The starting design is a 63-residue minibinder set against the GTP-dependent dephospho-CoA kinase of a Candidatus Bathyarchaeota archaeon, or possibly one domain of it. The structures and effects described here are model predictions, and none has been checked by experiment.

Target sequence: MFATVGDYVTQHIIEADIHPDIAVIDHRIMREDVEPLEFQREKIFVKNPPGSITIEAQEMLHKAITFNRKLGVVVEGEEDLLVLPLMAMMPTGSVIVYGQPREGMVVVTLTEERRRWAKNFMTMMEEKAN

Starting binder sequence: MSEKEKLALKAAIEYFLEGRPPDPDVAHRINIKLKEESAIISVYDADTGEFLYSFEVPYSELQ

The predicted pose of the binder on its target:
């Protein structure tokens, strides 16, 4: 299974004629710089306030993973932390591409070790942020 | 993106989708450098910044 997280990464991947099974975006960049044949896939919408990973977002990502169709997950709020729930829930061997403007593209091949890392990271975020 | 950038990005991502990285336990940061006749894909450990390896893909071999 293949997922992208972030408008910048998703836009570039789709422009390169690579089509993720799950694309997590907030539409800020894609609306301003979108190709004529943009993002033609079924969309689900989720709220995820900045600096958080909501239960709603986790539930919708789980549904997207099990739906077995190419989906767009349109986030109201911030989508960058949602890479962590994807690592926790996607099948082992899945590839996740995400990135930040200054950091370039990061490619994760999902292993059980990386899954445990992501789950632990989310636990530590809850203890620190709250 | 230019056509060269699109071809180079496609080759880079397909490398990960079709192959297995030498060390799957690390997150990999990629950098793409476009040259006159080829693209250089450089792979780094995303956590430490350490260079891991690179490979070259001639544009003549890309779609």

The binder's first helix lays Leu9, Ile13, Phe16 and Leu17 across a largely nonpolar target surface that includes Phe2, Ile13, Ile18, Val95, Met105 and Val107. Its first strand pairs with a target strand, through backbone hydrogen bonds from His28 to target Val107 and from Ile30 to target Met105. At the margins, binder Met1 rests against a target helix, while binder Lys10 and Asp47 form salt bridges with target Asp17 and Arg114, respectively. Each trial mutates the template, meaning the best binder so far, and is compared with it.

Trial 1 introduces V26D, and computed binding goes up. The valine, in the loop before the binder's first strand, only grazes target Arg114. Aspartate forms a salt bridge with that arginine, a hydrogen bond to target Thr111 and a backbone hydrogen bond with target Thr109. Binder Asp25 also leaves the vicinity of the like-charged target Glu113. An acid plausibly suits this polar edge better than a hydrocarbon, and V26D enters the template.

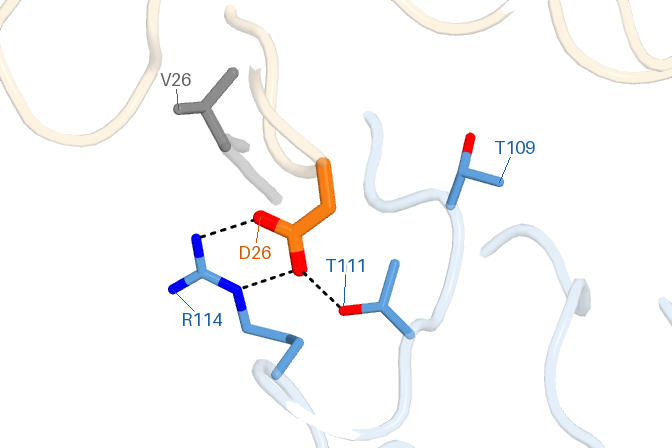
V26D beside target Thr109, Thr111 and Arg114, with the old side chain gray, the new one orange and target residues blue. In every panel, a dashed line is a polar contact in that particular model; the discussion ignores those that don't recur across predictions.

In trial 2, H28Y leaves computed binding about the same. Tyrosine makes the same backbone hydrogen bond with target Val107 as histidine does, and its larger ring finds no additional partner. The template keeps His28.

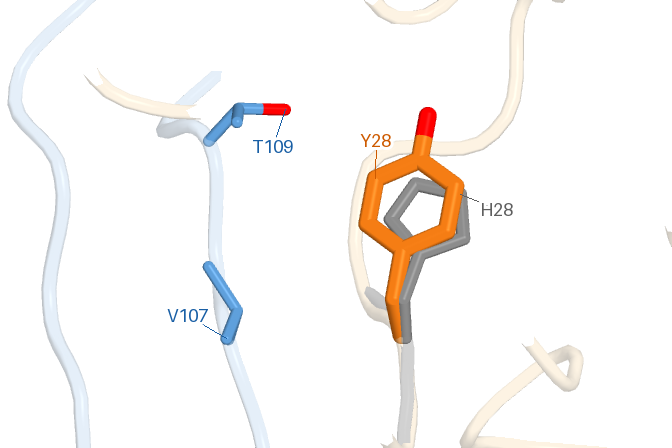
H28Y with target Val107 and Thr109.

Trial 3 combines K6H with A27L, and the modelled interaction gets weaker. On the binder's helix, histidine hydrogen-bonds to target Glu15, which lysine hardly reached. On its strand, leucine lies against target Val106, Val108 and Arg114, where alanine made little contact. However, binder Lys10 loses its salt bridge, and Met1 and Leu9 each lose some contact with the target helix. These losses may outweigh the gains, though neither mutation can be blamed individually.

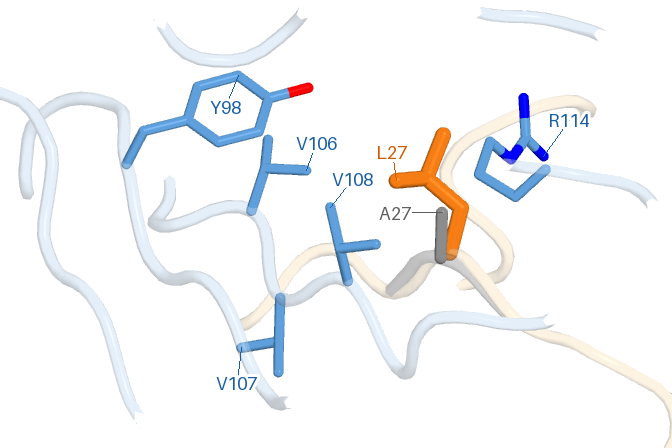
A27L among target Tyr98, Val106, Val108 and Arg114.

With K10R in trial 4, the calculation shows no clear preference. Arginine preserves lysine's salt bridge to target Asp17 and its contact with target Ile18, and adds hydrogen bonds to the backbone of target Ala16 and Asp17. Such bonds may gain little where water can serve as a partner instead. Lys10 stays.

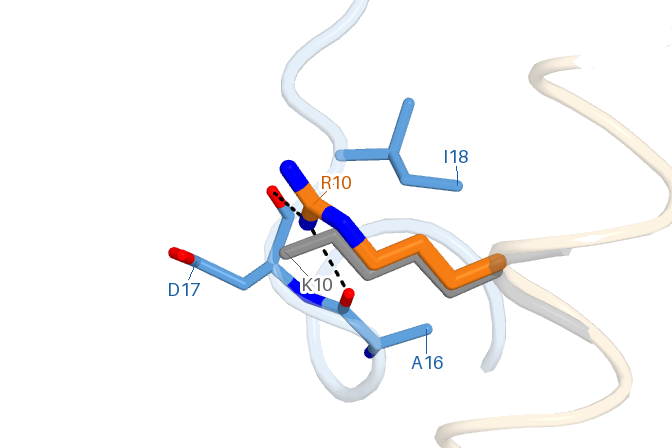
K10R next to target Ala16, Asp17 and Ile18.

I13W, in trial 5, is strongly disfavored by the calculation. The binder's isoleucine sits mid-helix against target Phe2, Ile13 and Ile18. Tryptophan reaches target Val95 but loses target Ile13, while binder Lys10 and Phe16 both lose their contacts. The indole is probably too bulky to let the helix settle, nonpolar though it is.

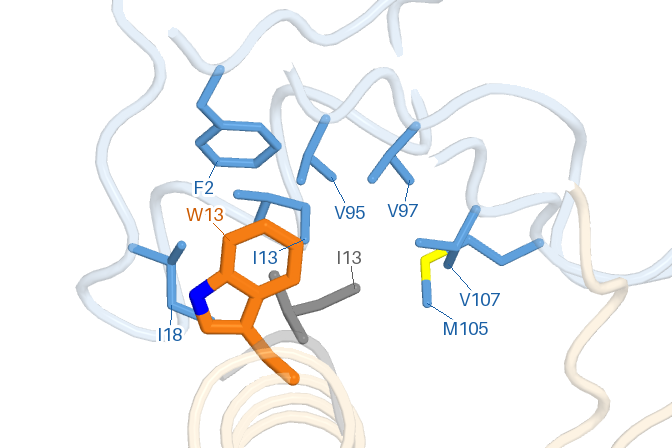
I13W amid target Phe2, Ile13, Ile18 and Val95.

Trial 6 pairs A27I with E36D, and the design is more likely to bind, by the model. Isoleucine extends beyond alanine to meet target Val106, Val108 and Arg114, and binder Ile13 gains contact with target Met105. Residue 36, in a binder loop, has no lasting target contact in either form. A27I is therefore the likelier cause, although it is not tested alone. Leucine reached the same partners in trial 3, so the difference may lie in isoleucine's preference for strands or in the accompanying mutations. Both changes are carried forward.

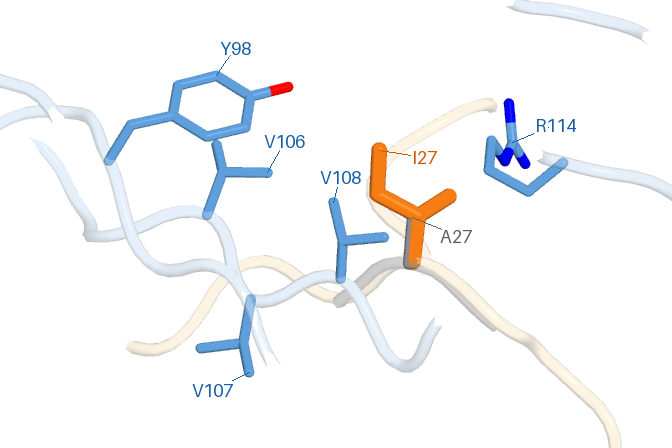
A27I with target Val106, Val108 and Arg114.

Trial 7 makes H28N, and computed binding goes down. The backbone hydrogen bond with target Val107 survives, but binder Ile13 loses contact with target Met105. The contacts offer no firm explanation. Since tyrosine was tolerated, a ring may support this strand better than asparagine, which has a low strand propensity.

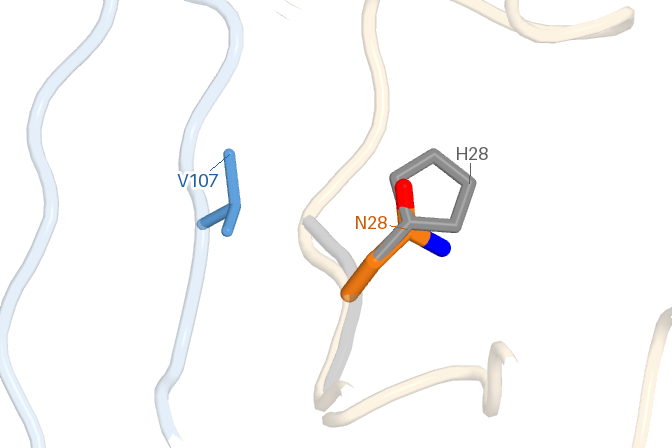
H28N opposite target Val107.

In trial 8, K10V and I27W together make the modelled interaction much weaker. Valine still touches target Ile18 but cannot replace lysine's salt bridge to Asp17. Tryptophan retains isoleucine's partners and adds target Trp117 and a hydrogen bond to target Tyr98, while binder Leu9 loses target Ala16. The missing charge, the added bulk or both could be responsible.

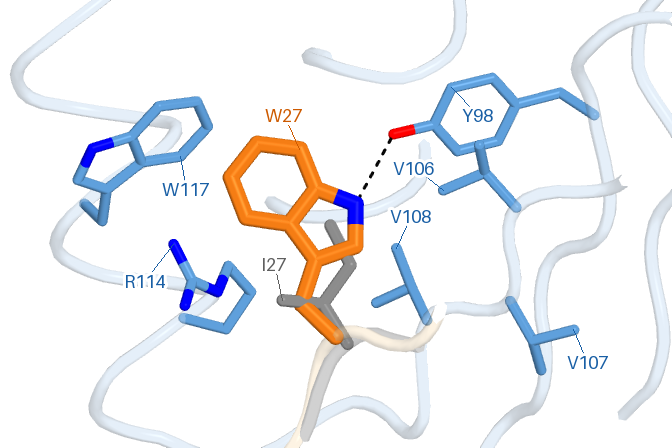
I27W near target Tyr98, Val106, Val108, Arg114 and Trp117.

Trial 9 changes adjacent helix positions with I13H and E14F, and computed binding falls sharply. Histidine keeps target Phe2 and Ile18 but gives up target Ile13, Val97 and Met105, all reached by the template's isoleucine. Neither glutamate nor phenylalanine at binder position 14 engages the target consistently. The likelier problem is thus a flat, polar ring on a surface that suits a branched hydrocarbon.

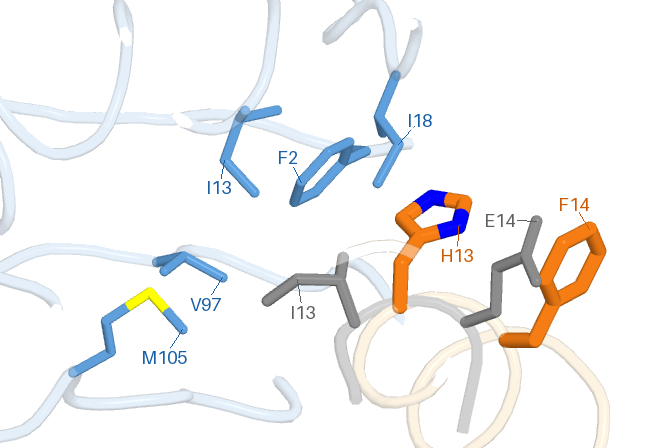
I13H and E14F, shown with target Phe2, Ile13, Ile18, Val97 and Met105.

Trial 10 returns to K10R, now on the template containing Ile27, and computed binding is essentially unchanged. Arginine again keeps the salt bridge to target Asp17 and adds hydrogen bonds to the target backbone. The two basic residues appear interchangeable, and the template retains lysine.

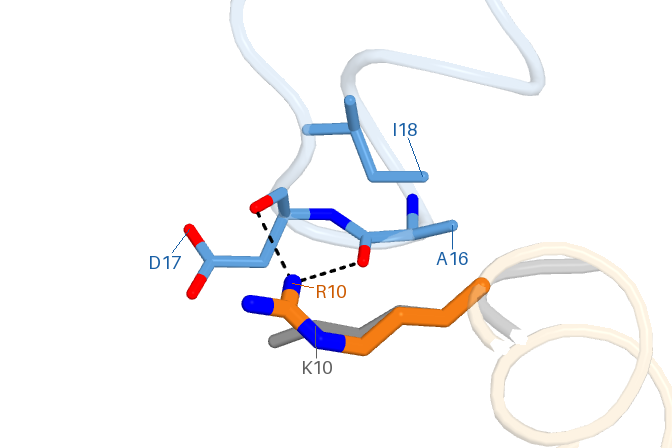
K10R alongside target Ala16, Asp17 and Ile18.

Trial 11 brings together D26N, I27E, R29N and I32T, leaving the design far less likely to bind, by the model. Asn26 loses the aspartate's salt bridge to target Arg114 and its hydrogen bonds to Thr109 and Thr111. Binder Glu27 hydrogen-bonds to target Tyr98 but places a charge against target Val106 and Val108. Binder Asn29 gains a hydrogen bond to the backbone of target Met105, which the arginine only brushed, while Thr32 loses the isoleucine's slight contact with that methionine. The new polar bonds apparently cannot replace the lost charge pair and nonpolar cover.

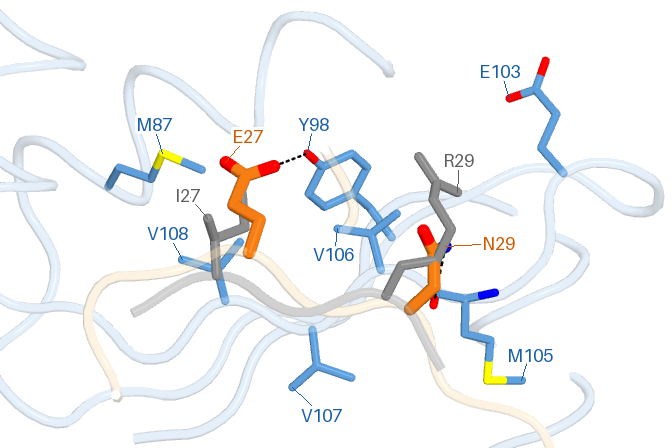
I27E and R29N facing target Tyr98, Met105, Val106 and Val108.

In trial 12, K10R, E14M, R29F and V57P are applied together, and the modelled interaction gets stronger. Binder Met14 reaches target Ile18, which glutamate did not. Binder Phe29 lies against target Gly104 and Met105, where arginine made only glancing contact. Arg10 hydrogen-bonds to the target backbone, this time without the salt bridge, and position 57 remains away from the interface. Because K10R alone was neutral, the added nonpolar contact at 14 and 29 is a reasonable explanation, though no single mutation can be credited. All four join the template.

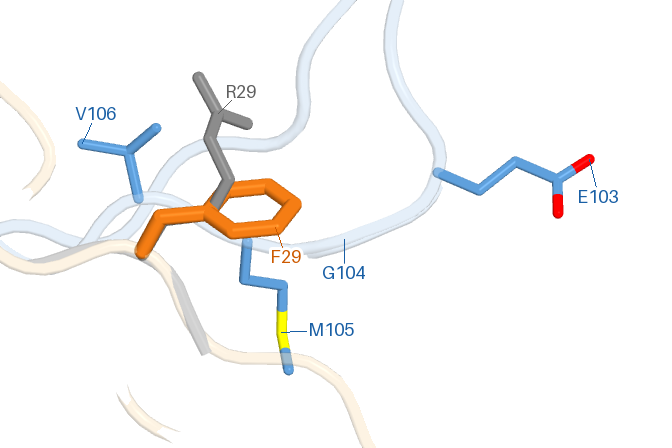
R29F with target Glu103, Gly104, Met105 and Val106.

Trial 13 alters the binder's strand with F29H and I30F, and the calculation rates the result about level with the template. Histidine touches target Val106 instead of Gly104 and Met105. Phe30 reproduces isoleucine's backbone hydrogen bond and its contacts with target Met105 and Val107. Binder Leu9 and Ile13 each lose some contact, so gains and losses may cancel. The pair is not adopted.

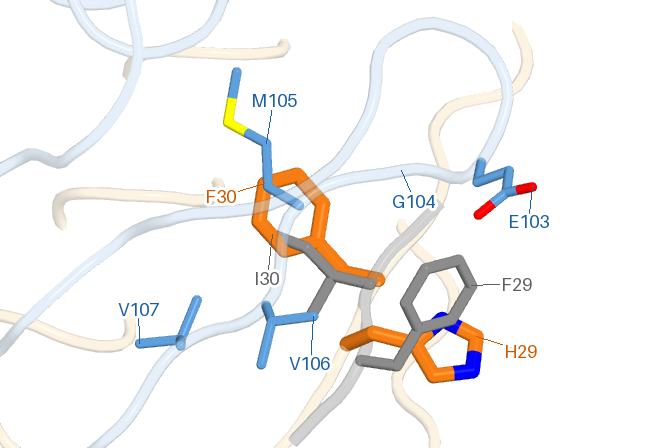
I30F and F29H along target Gly104, Met105, Val106 and Val107.

The combination of L9V and L17V in trial 14 is disfavored by the calculation. Leu9 spans target His12, Ile13, Ala16 and Met105, whereas valine reaches only Ala16. Binder Val17 keeps the leucine's partners, target Phe2 and Val95. Binder Phe29 and Ile30 also lose side-chain contact with target Met105. The shorter reach at position 9 is the more visible defect, but valine's poor helix propensity could matter at both sites.

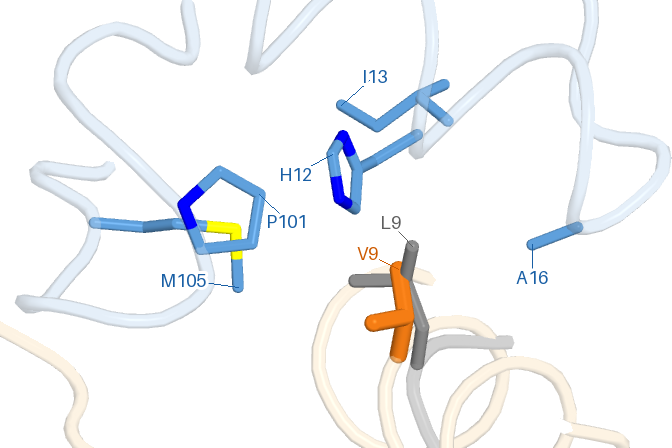
L9V with target His12, Ile13, Ala16 and Met105.

Trial 15 tests I13N alone, and computed binding drops steeply. The model cannot place this binder reliably, so its contacts are unknown. Asparagine would put an amide where isoleucine meets target Phe2, Ile13, Ile18, Val97 and Met105, whose side chains offer little to replace the water it must shed.

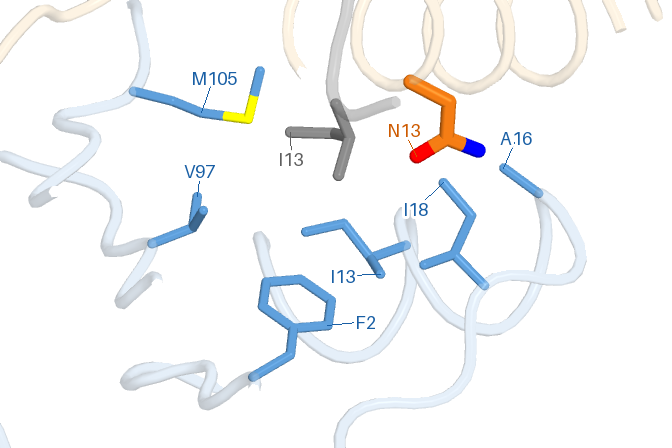
The I13N variant laid onto the earlier design's pose, among target Phe2, Ile13, Ile18, Val97 and Met105.

Trial 16 combines R10S, I13D, F16V and F29E, and the modelled interaction becomes far weaker. Again, no trustworthy arrangement of the complex emerges. The mutations remove the arginine that bonds to the target backbone, shrink the side chain covering target Val107, and put acids at two nonpolar contacts. Given the result with asparagine, I13D might suffice, but the effects are not separated.

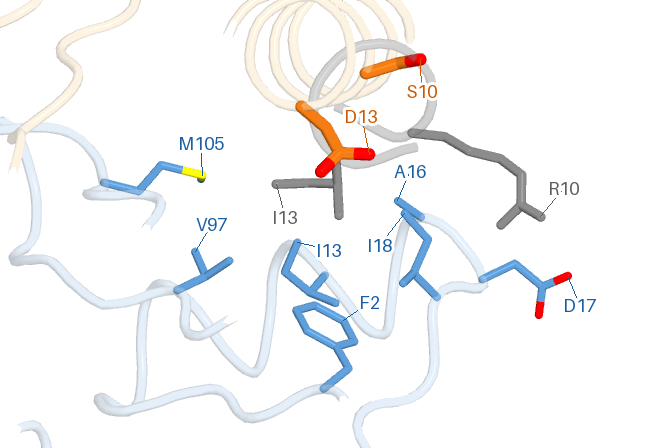
I13D and R10S with target Phe2, Ile13, Ala16, Asp17 and Ile18.

With L9Y and I13S in trial 17, the design is much less likely to bind, by the model. Of leucine's partners, tyrosine retains only target His12. Serine makes only faint contact with the patch that isoleucine filled. Binder Asn31 gains a hydrogen bond to the backbone of target Glu103, which seems poor compensation for loosening the helix's nonpolar face.

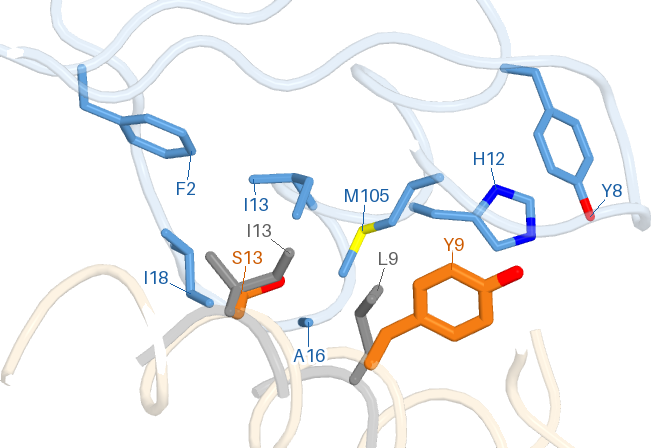
I13S and L9Y near target Phe2, His12, Ile13, Ile18 and Met105.

Trial 18 introduces L9Q, I13L, F16H and F29W, a set heavily disfavored by the calculation. Binder Gln9 touches target His12 and Pro101 but loses Ile13, Ala16 and Met105. Binder Leu13 keeps only target Ile13 and Ile18, and His16 stays against target Val107. Binder Trp29 trades target Met105 for a hydrogen bond to the Glu103 backbone. Leucine's reduced contact hints that shape matters at position 13, although the other mutations confound the comparison.

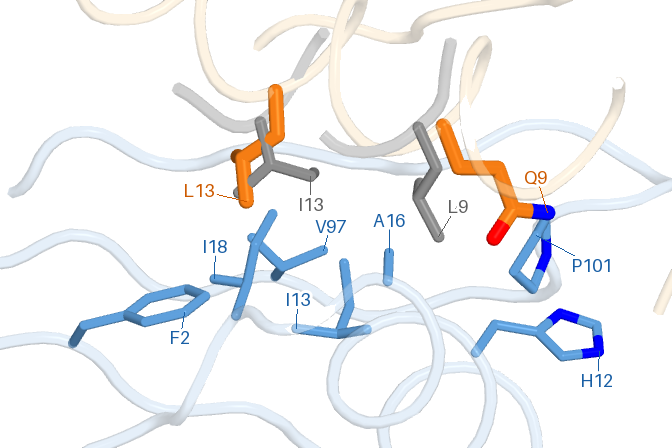
I13L and L9Q with target His12, Ile13, Ile18 and Pro101.

In trial 19, M1D, R10Y, F16Y and D47L send computed binding down by a wide margin. Binder Asp1 abandons methionine's contacts with target His12, Glu15 and Ala16. Tyr10 keeps target Ile18 but loses arginine's hydrogen bonds, and Leu47 gives up the salt bridge to target Arg114. Binder Tyr16 adds target Val95, but Asp26 loses its backbone bond to target Thr109. The loss probably reflects several peripheral attachments failing together.

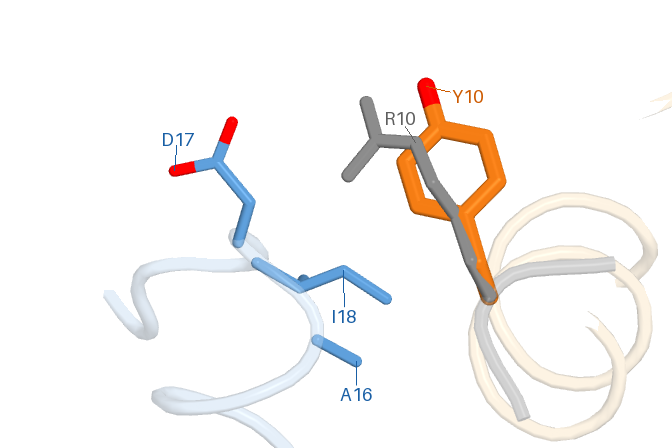
R10Y beside target Ala16, Asp17 and Ile18.

The best design is the template from trial 12, which carries K10R, E14M, V26D, A27I, R29F, E36D and V57P. Its computed binding is far above that of the starting design, and its interface is predicted with confidence.

Final binder sequence: MSEKEKLALRAAIMYFLEGRPPDPDDIHFINIKLKDESAIISVYDADTGEFLYSFEPPYSELQ

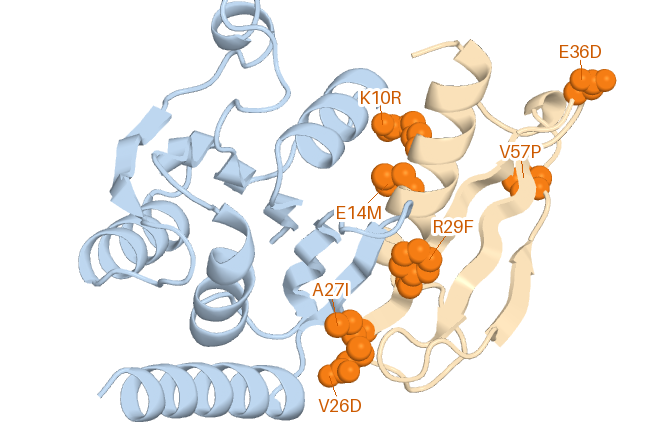
The whole final complex, with the target pale blue, the binder pale orange and side chains that differ from the start as orange spheres.

Against this target, the predictions favor a binder helix with a closely fitted nonpolar face. Isoleucine at position 13 is the clearest requirement, since both a bulkier and a polar replacement are strongly disfavored on their own. Leucines at 9 and 17, Phe16, Met14 and Met1 complete that surface, although the evidence for them comes from combined mutations. Position 10 accepts lysine or arginine near target Asp17.

Along the target strand, the predictions favor backbone pairing from binder positions 28 and 30, with histidine or tyrosine at 28 and a sizeable nonpolar residue at 30. More tentatively, they favor isoleucine at 27 and phenylalanine at 29. Target Arg114 is best met by aspartate at binder position 26, with Asp47 alongside it. The changes to avoid are polar or oversized side chains on the nonpolar patch, asparagine at 28, removal of those acids, and the exchange of close nonpolar contact for an isolated hydrogen bond.